The target, a WYL domain-containing protein from Gemmatimonadaceae, poses a problem of mixed chemistry. Its site consists largely of loops, where acidic, basic and nonpolar side chains lie close together. A binder must cover nonpolar surface while compensating the polar groups it removes from water. Here the binder is an antibody Fv. All structures and binding outcomes below are computed predictions, not measurements.

Target sequence: MNIAICDAIRARRLLRFSYGGYERIVEPHYYGVNTAGHEAVSGWLVGGWSASEPEPGWRMFLVDAMSDVAATADSFEGPREGYNANDPHFVRVYCQLET

Starting Fv: VH: EVKLEESGGGLVQPGRSMKLSCVASGFTFSSVFMNWVRQSPEKGLEWIAQIERGSPNQETYYSDSVKGRFTISRDDSKSSVYLQMKNLRSEDMGIYYCTWRNSSRSNWGQGTSVTVSS VL: DVVMTQTPLSLPVSLGDQASISCRSSQSLQLSNGLTLLHWYLQKPGQSPKLLIHRLSNRASGVPDRFSGSGSGTDFTLKISRVEAEDLGVYFCSQSVQIQVTFGGGTKLELK

This is the structural model for those sequences.
């Protein structure tokens, strides 16, 4: 369990990390063990504005594939539309957004 | 309309204390982090302190220049953030703004002036 | 802490000129295909700073399209395609990549 991810979820703080060779800025919403048995974060990717940038939206990030996880100075106000407090993709919850 | 209104500045002697207040309206105050930023001719804009949104553990963060001397706090029932400044020095002189920011917006008050003079 | 360095300190212009303001960070803010928490503010005389550009190149609400931001690595630029009187003031860059937010020293855009 990564306490920095839980701290960011509890505080509603944006996280920055490397994933798949790209820098990601994410609103972390849900953290636990997925149905495949992997530690994962469900969050909103803060997206780009060009065709070559990843589309903003919901993503699941495998914790083992994340590196350089760091807190930023920025916060987010609440859950993005589509947040499921009982996410069926997870079998165990470490931390999730309070509603 | 988002509004942030600072108060409590003025003239203070070195070594003395002062408490700044900021009253917010036009947004859900309890859902945002609050910050103090000061501005002086010599150092420009300088971030001073941050307090996380309302929860049992309202973590606080300080610049090295004020750590141990300044305390940020908030009262969500009054939509207010405070900065208690102790042992003021001449280098603390400036205009103090309360601010908040998310990934796409940044809101600043008009500031309150702090003059440290013997 | 990330040190932000702006150039020039003063930029004299005539109305209608194109203006360009540089900001450099002491360490990479990593701009590959992600977003960067690099922001620009305008402070008009007698006012507090107001957000102009957020996350490198996104204009804040109400900001005209004559303003554009760009950059990569450690080098960032704010451009004004045609300077108008309401654009005069001091411009600051800022990073929020770390909790310890830092600002550039400012660039004063002023009439010749």
């Amino acid at each position: 369990m990564n306490i920095a991810i839980c701290d960011a979820i509890r505080a509603r703080r944006l996280l920055r990390f490397s994933y798949g060779g790209y820098e990601r800025i994410v609103e972390p919403h849900y953290y636990g063990v997925n149905t495949a048995g992997h530690e994962a974060v469900s969050g909103w990717l803060v997206g780009g504005w060009s065709a070559s940038e990843p589309e903003p939206g919901w993503r699941m990030f495998l914790v083992d594939a994340m590196s350089d996880v760091a807190a930023t100075a920025d916060s987010f106000e609440g859950p993005r539309e589509g947040y499921n407090a009982n996410d069926p993709h997870f079998v165990r919850v470490y931390c999730q957004l309070e509603t | 309309e988002v509004k942030l209104e600072e108060s409590g500045g003025g003239l203070v002697q070195p070594g003395r204390s002062m408490k700044l207040s900021c009253v917010a309206s036009g947004f859900t105050f309890s859902s945002v982090f609050m910050n103090w930023v000061r501005q002086s001719p010599e150092k420009g804009l300088e971030w001073i302190a941050q307090i996380e949104r309302g929860s049992p553990n309202q973590e606080t963060y300080y610049s090295d220049s004020v750590k141990g001397r300044f305390t940020i706090s908030r009262d969500d029932s009054k939509s207010s953030v405070y900065l208690q400044m102790k042992n003021l020095r001449s280098e603390d002189m400036g205009i103090y703004y309360c601010t908040w920011r998310n990934s796409s917006r940044s809101n600043w008050g008009q500031g309150t002036s702090v003059t440290v003079s013997s | 802490d990330v040190v932000m360095t702006q150039t020039p300190l003063s930029l004299p212009v005539s109305l209608g000129d194109q203006a360009s303001i540089s900001c450099r960070s002491s360490q990479s803010l990593q701009l590959s295909n992600g977003l960067t928490l690099l922001h620009w503010y305008l402070q008009k005389p007698g006012q507090s700073p107001k957000l102009l550009i957020h996350r490198l190149s996104n204009r804040a609400s109400g900001v005209p399209d004559r303003f554009s931001g760009s950059g990569s690595g450690t080098d960032f630029t704010l451009k004004i395609s045609r300077v108008e009187a309401e654009d005069l003031g001091v411009y600051f860059c800022s990073q929020s990549v770390q909790i310890q937010v830092t600002f550039g020293g400012g660039t004063k855009l002023e009439l010749k």

Binder residues carry the prefix H: (heavy chain) or L: (light chain), and target residues carry none. Numbering is sequential along each chain.

## Mutant 1

Judged against the starting design, S to A at position H:106, S to L at L:32 and N to E at L:33 confer greatly improved predicted binding. In CDR-L1, the old residues touch only Y22. As the pose shifts, L:L32 settles against I25, V46, W49 and E53, while L:E33 meets W49 and S50 and hydrogen-bonds to E53 through its backbone. Position H:106 makes no lasting contact either way. Burial of nonpolar surface plausibly explains the gain, although no change is isolated. All three are carried forward.

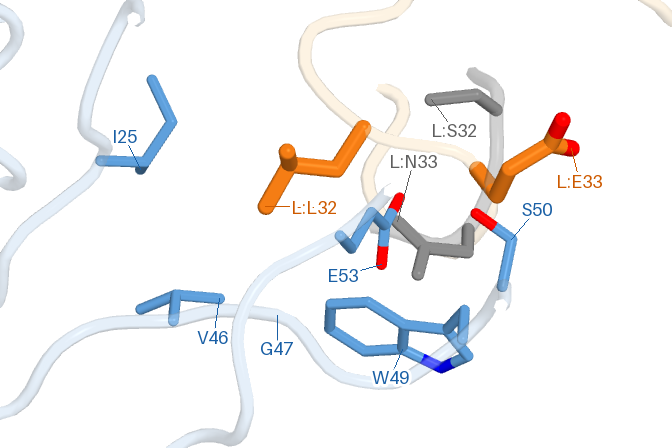
The changes at L:32 and L:33 beside I25, V46, W49 and E53, with the old binder overlaid on the new pose (old side chains gray, new orange, target blue). Here and below, any dashes link polar atoms that lie close in one sampled model; the text goes by what most predictions agree on, which may be fewer bonds.

## Mutant 2

Predicted binding after L to I at position L:35, R to K at L:55 and I to V at L:99 deteriorates sharply from the best design so far. Lysine keeps the charge of L:R55 but loses its salt bridge to D74 and its hydrogen bond to the S75 backbone. The pose shifts, with L:I35 packing more closely and L:V99 only grazing R13. Even conservative changes can rearrange an interface.

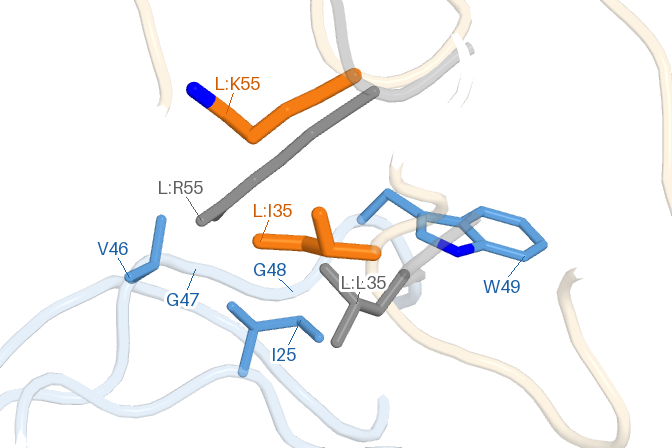
The changes at L:35 and L:55, with I25 and V46 to W49, the old binder overlaid on the new pose.

## Mutant 3

For S to D at position H:103 and L to F at L:32, the predicted verdict is strongly unfavorable. No reliable pose emerges, so only the old contacts offer clues. H:S103 hydrogen-bonds to E77, which aspartate might repel, and phenylalanine may fit poorly where leucine lies.

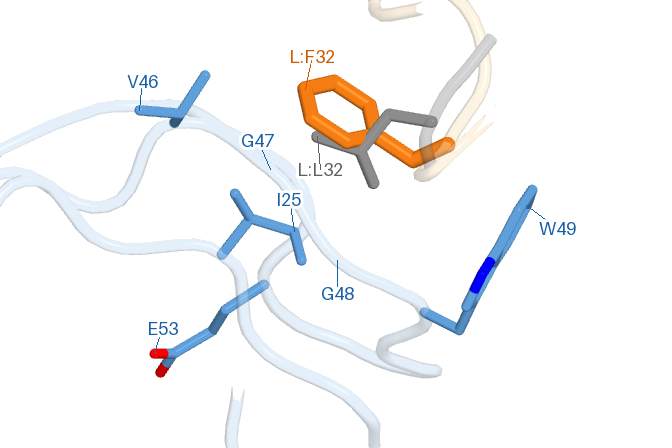
L to F at L:32, with I25, V46, W49 and E53.

## Mutant 4

What G to L at position H:54, R to Y at H:101 and I to M at L:99 do to predicted binding is reduce it greatly. The mutant cannot be placed with confidence. Tyrosine cannot reproduce the salt bridge from H:R101 to D74, a plausible cost, but the changes near R10 and R13 may also contribute.

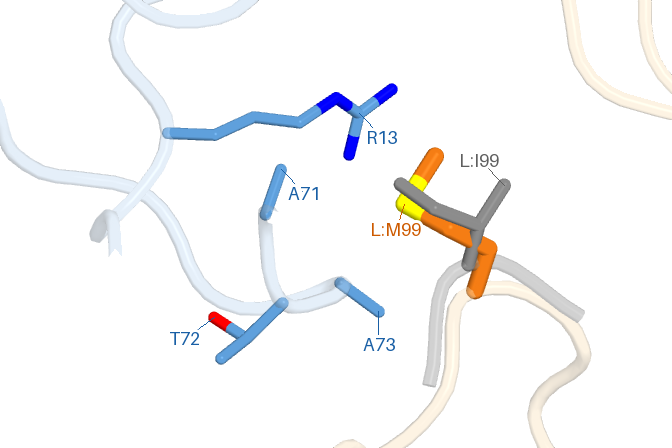
I to M at L:99, with R13 and A71 to A73.

## Mutant 5

Judged against the best design so far, N to E at position H:102 and G to N at L:34 confer much weaker predicted binding. The hydrogen bond from H:N102 to E77 disappears, perhaps because two carboxylates avoid each other. L:N34 finds no steady partner, and its neighbors L:L32 and L:E33 lose hold of E53.

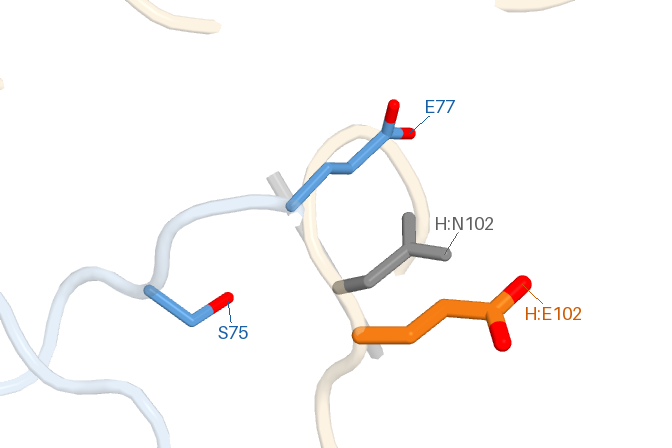
N to E at H:102, with S75 and E77.

## Mutant 6

Predicted binding after S to K at position H:31 and F to N at H:33 improves. In CDR-H1, phenylalanine simply rests against A11, whereas asparagine keeps that contact and adds a hydrogen bond to the A11 backbone. Satisfying a backbone polar group may be the benefit, since H:31 has no steady contact before or after, but the changes are not tested separately. Both are carried forward.

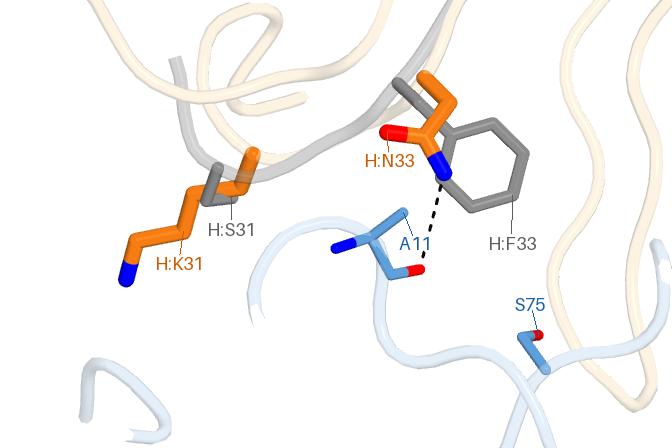
F to N at H:33 and S to K at H:31, with A11 and S75.

## Mutant 7

For N to D at position H:33 and H to F at L:39, the computed verdict is strongly unfavorable. Aspartate trades the A11 contacts for a salt bridge to R13. Phenylalanine cannot make histidine's hydrogen bond to D74, which also loses its bonds to H:R101 and L:S96. The new ion pair apparently cannot repay these losses.

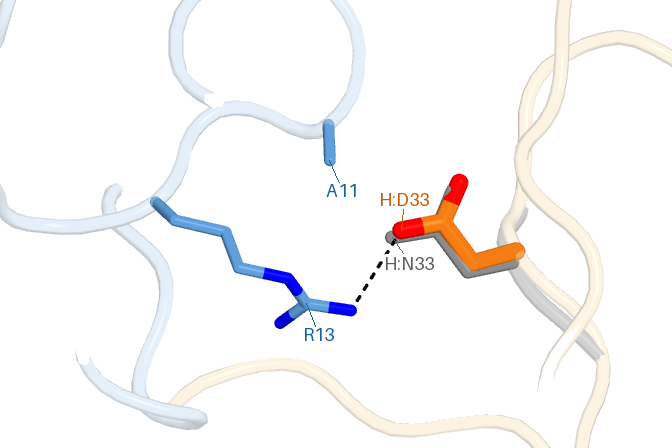
N to D at H:33, with A11 and R13.

## Mutant 8

The effect of R to K at position H:53 and L to I at both L:31 and L:35 is a large fall in predicted binding, with no dependable pose. Beforehand, H:R53 sits near the like-charged R12, L:L31 lies against I25, and L:L35 makes only glancing contacts. These contacts do not explain so large a loss.

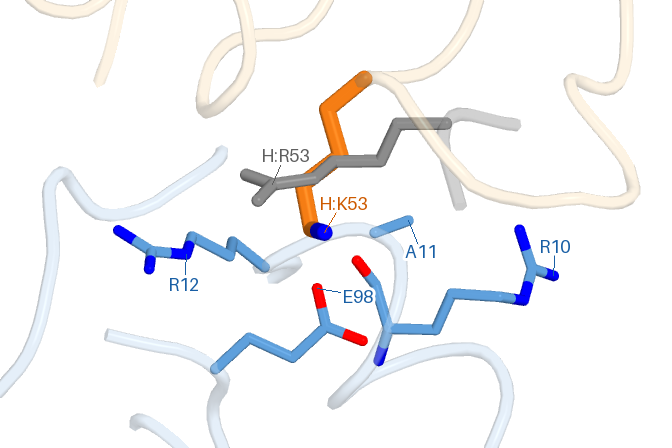
R to K at H:53, with R10, A11, R12 and E98.

## Mutant 9

Judged against the best design so far, N to R at position H:102 and E to S at L:33 confer greatly diminished predicted binding. Arginine reaches E77 but also approaches the positive R12. Serine forms a backbone hydrogen bond with G48 in place of the contacts with W49, S50 and E53. Either effect could outweigh the contacts gained.

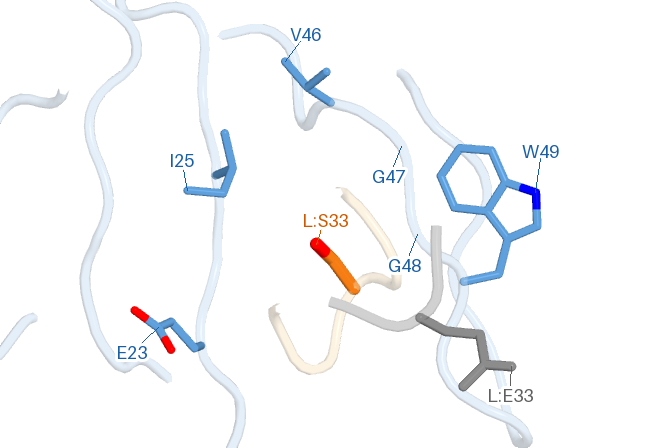
E to S at L:33, with E23, I25 and V46 to W49, the old binder overlaid on the new pose.

## Mutant 10

Modelled binding after L to Q at position L:32, I to M at L:99 and V to I at L:101 deteriorates. Both CDR-L3 changes add packing against A73, but polar glutamine retains only W49 among leucine's partners. Uncovering I25 and V46 probably costs more than the added packing returns.

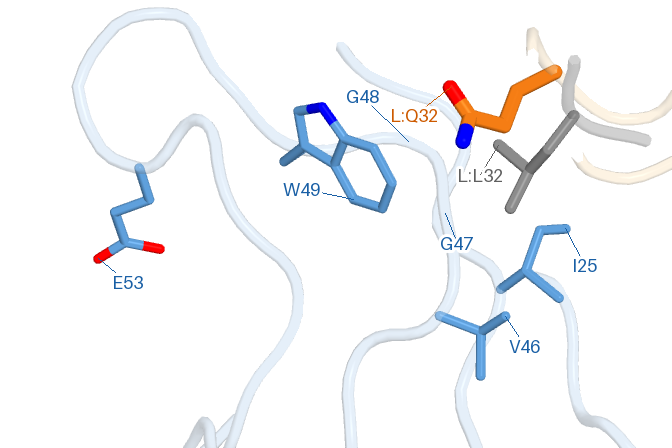
L to Q at L:32, with I25, V46, W49 and E53.

## Mutant 11

For E to M at position H:52 and E to G at H:59, the predicted verdict is favorable. Both CDR-H2 glutamates lie near the acidic D7, although H:E52 also forms salt bridges with R10 and R13. Methionine gives these up and lies against D7, R10 and A11, while glycine makes no steady contact. Relief of repulsion, together with new packing, seems to outweigh the lost ion pairs. Both changes are carried forward.

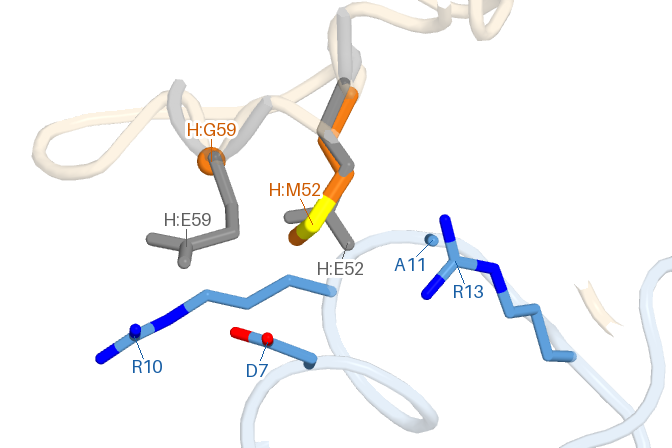
E to M at H:52 and E to G at H:59, with D7, R10, A11 and R13.

## Mutant 12

What Q to R at position H:50, M to L at H:52 and L to T at L:32 do to predicted binding is reduce it sharply. Arginine replaces a hydrogen bond to R13 with a close approach of like charges. H:L52 loses R10, and the smaller L:T32 loses V46 and E53. Each could contribute.

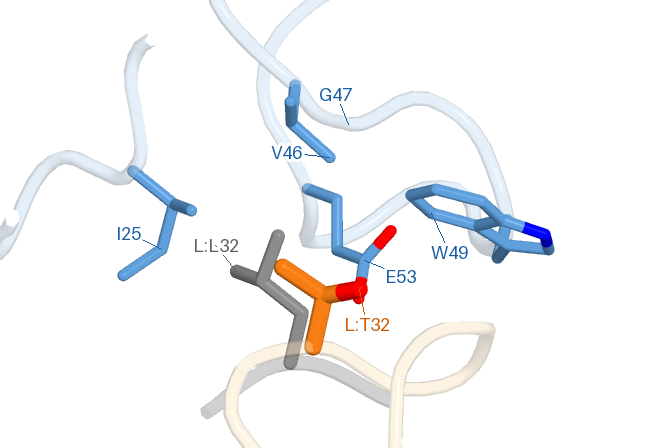
L to T at L:32, with I25, V46, W49 and E53.

## Mutant 13

Judged against the best design so far, E to N at position L:33 and R to K at L:55 confer far weaker predicted binding. The pose is uncertain. As in mutant 2, lysine may fail to span D74 and S75 as arginine's broad guanidinium group does, though the reversion at L:33 could also disturb contacts with W49 and E53.

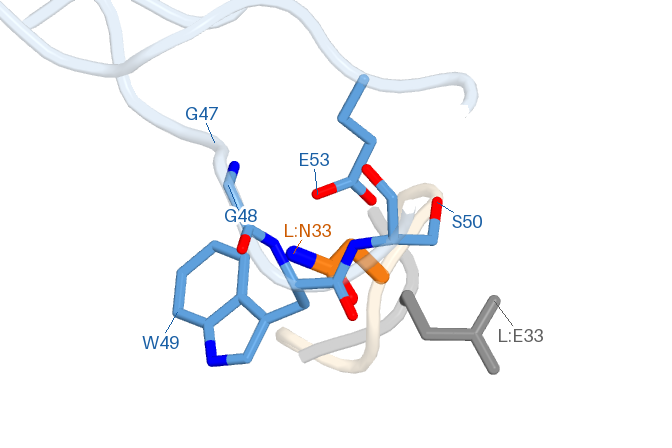
E to N at L:33, with W49, S50 and E53, the mutant overlaid on the earlier pose.

## Mutant 14

Predicted binding after S to D at position H:103, H to K at L:39 and R to K at L:55 deteriorates greatly. All three original residues touch the stretch from D74 to E77. Disruption of that polar network is a reasonable inference, but there is no trustworthy pose to support it.

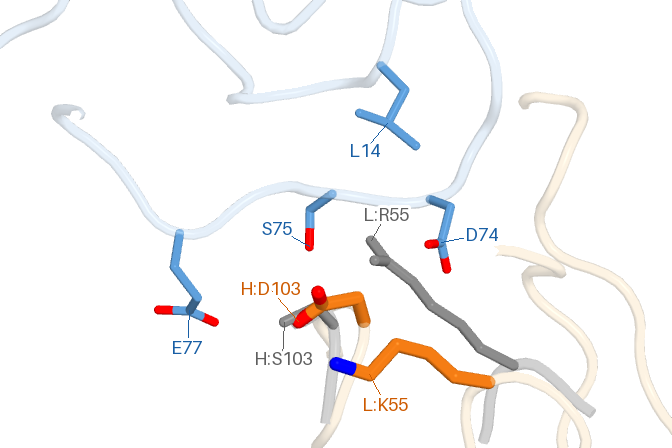
The changes at H:103 and L:55, with L14, D74, S75 and E77, the mutant overlaid on the earlier pose.

## Mutant 15

For M to E at position H:52, S to P at H:103 and L to N at L:37, the computed verdict is strongly unfavorable. With the pose unresolved, several causes remain possible. Glutamate would restore a negative charge near D7, proline lacks the hydroxyl and backbone NH that serine offers beside S75 and E77, and asparagine may lose leucine's packing against T72 and D74.

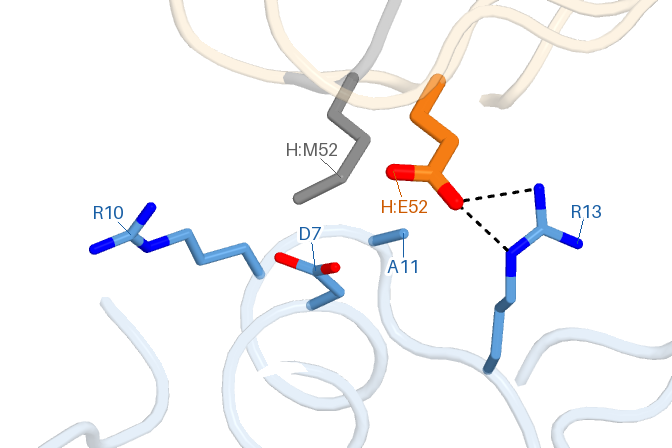
M to E at H:52, with D7, R10, A11 and R13.

## Mutant 16

What Q to E at position H:50 and N to H at H:57 do to predicted binding is essentially nothing. The hydrogen bond from H:50 to R13 becomes a salt bridge, but H:Y61 loses its hold on that same arginine, so the effects may cancel. Position H:57 only brushes R10 either way. Neither change is kept.

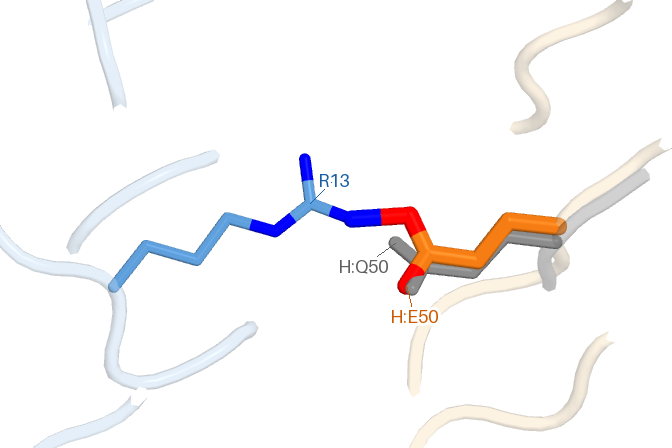
Q to E at H:50, with R13.

## Mutant 17

Judged against the best design so far, L to K at position L:32 and G to S at L:34 confer diminished predicted binding. Lysine keeps I25 and hydrogen-bonds to the E23 backbone but leaves V46, W49 and E53. Serine's closer contact with W49 apparently does not compensate.

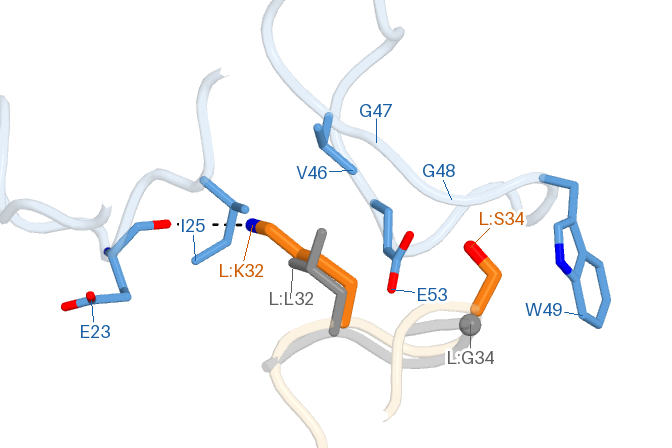
L to K at L:32 and G to S at L:34, with E23, I25, V46, W49 and E53.

## Mutant 18

Predicted binding after G to S at position L:34 and V to I at L:97 remains comparable. Both positions gain on their faint earlier contacts: serine meets W49 and hydrogen-bonds to E53, and isoleucine rests against R16. However, L:L32 and L:E33 lose W49, and H:S103 loses its bond to E77, suggesting an even exchange. Neither change is kept.

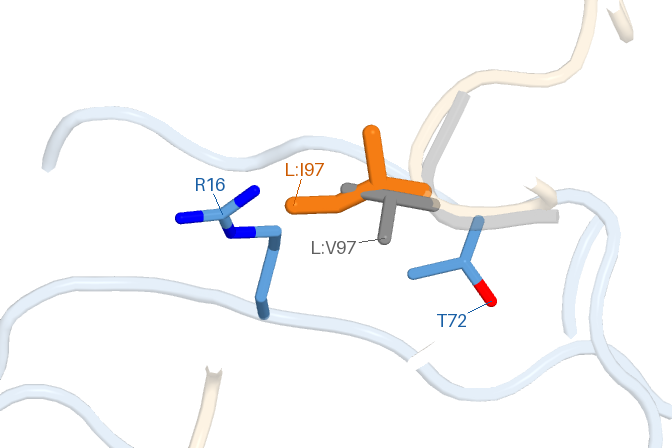
V to I at L:97, with R16 and T72.

## The resulting design

The best design overall is mutant 11, which also carries the changes of mutants 1 and 6. It is predicted to bind far better than the starting Fv, and its interface is modelled with confidence.

Final Fv: VH: EVKLEESGGGLVQPGRSMKLSCVASGFTFSKVNMNWVRQSPEKGLEWIAQIMRGSPNQGTYYSDSVKGRFTISRDDSKSSVYLQMKNLRSEDMGIYYCTWRNSSRANWGQGTSVTVSS VL: DVVMTQTPLSLPVSLGDQASISCRSSQSLQLLEGLTLLHWYLQKPGQSPKLLIHRLSNRASGVPDRFSGSGSGTDFTLKISRVEAEDLGVYFCSQSVQIQVTFGGGTKLELK

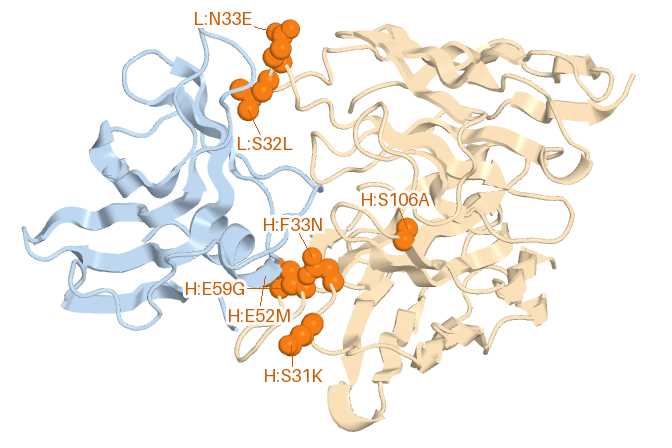
The final complex, with the target pale blue, the binder pale orange and side chains that differ from the start as orange spheres.

Because changes come in groups, preferences at single positions are inferences. Over the target's I25, V46 and W49, the predictions favor an aliphatic side chain, leucine, at L:32, flanked by L:L31 and L:E33. Mutants carrying F, Q, T or K at L:32 all fare worse.

Along A73 to E77, they favor positive charges and hydrogen-bond donors: arginines at H:101 and L:55 for D74, and small polar serines at L:96 and H:103, with nonpolar L:L37 and L:I99 packing nearby. They argue against lysine at L:55, acids at H:102 or H:103, and stripping D74 of its partners.

From D7 to R13, where opposite charges adjoin, they favor mostly neutral partners: asparagine at H:33 for the A11 backbone, methionine at H:52 for packing, and H:Q50 and H:Y61 for hydrogen bonds to R13. Glutamate appears tolerable at H:50, but arginine there and acids near D7 are best avoided. On this part of the target, the predictions favor close packing and hydrogen bonds over additional salt bridges.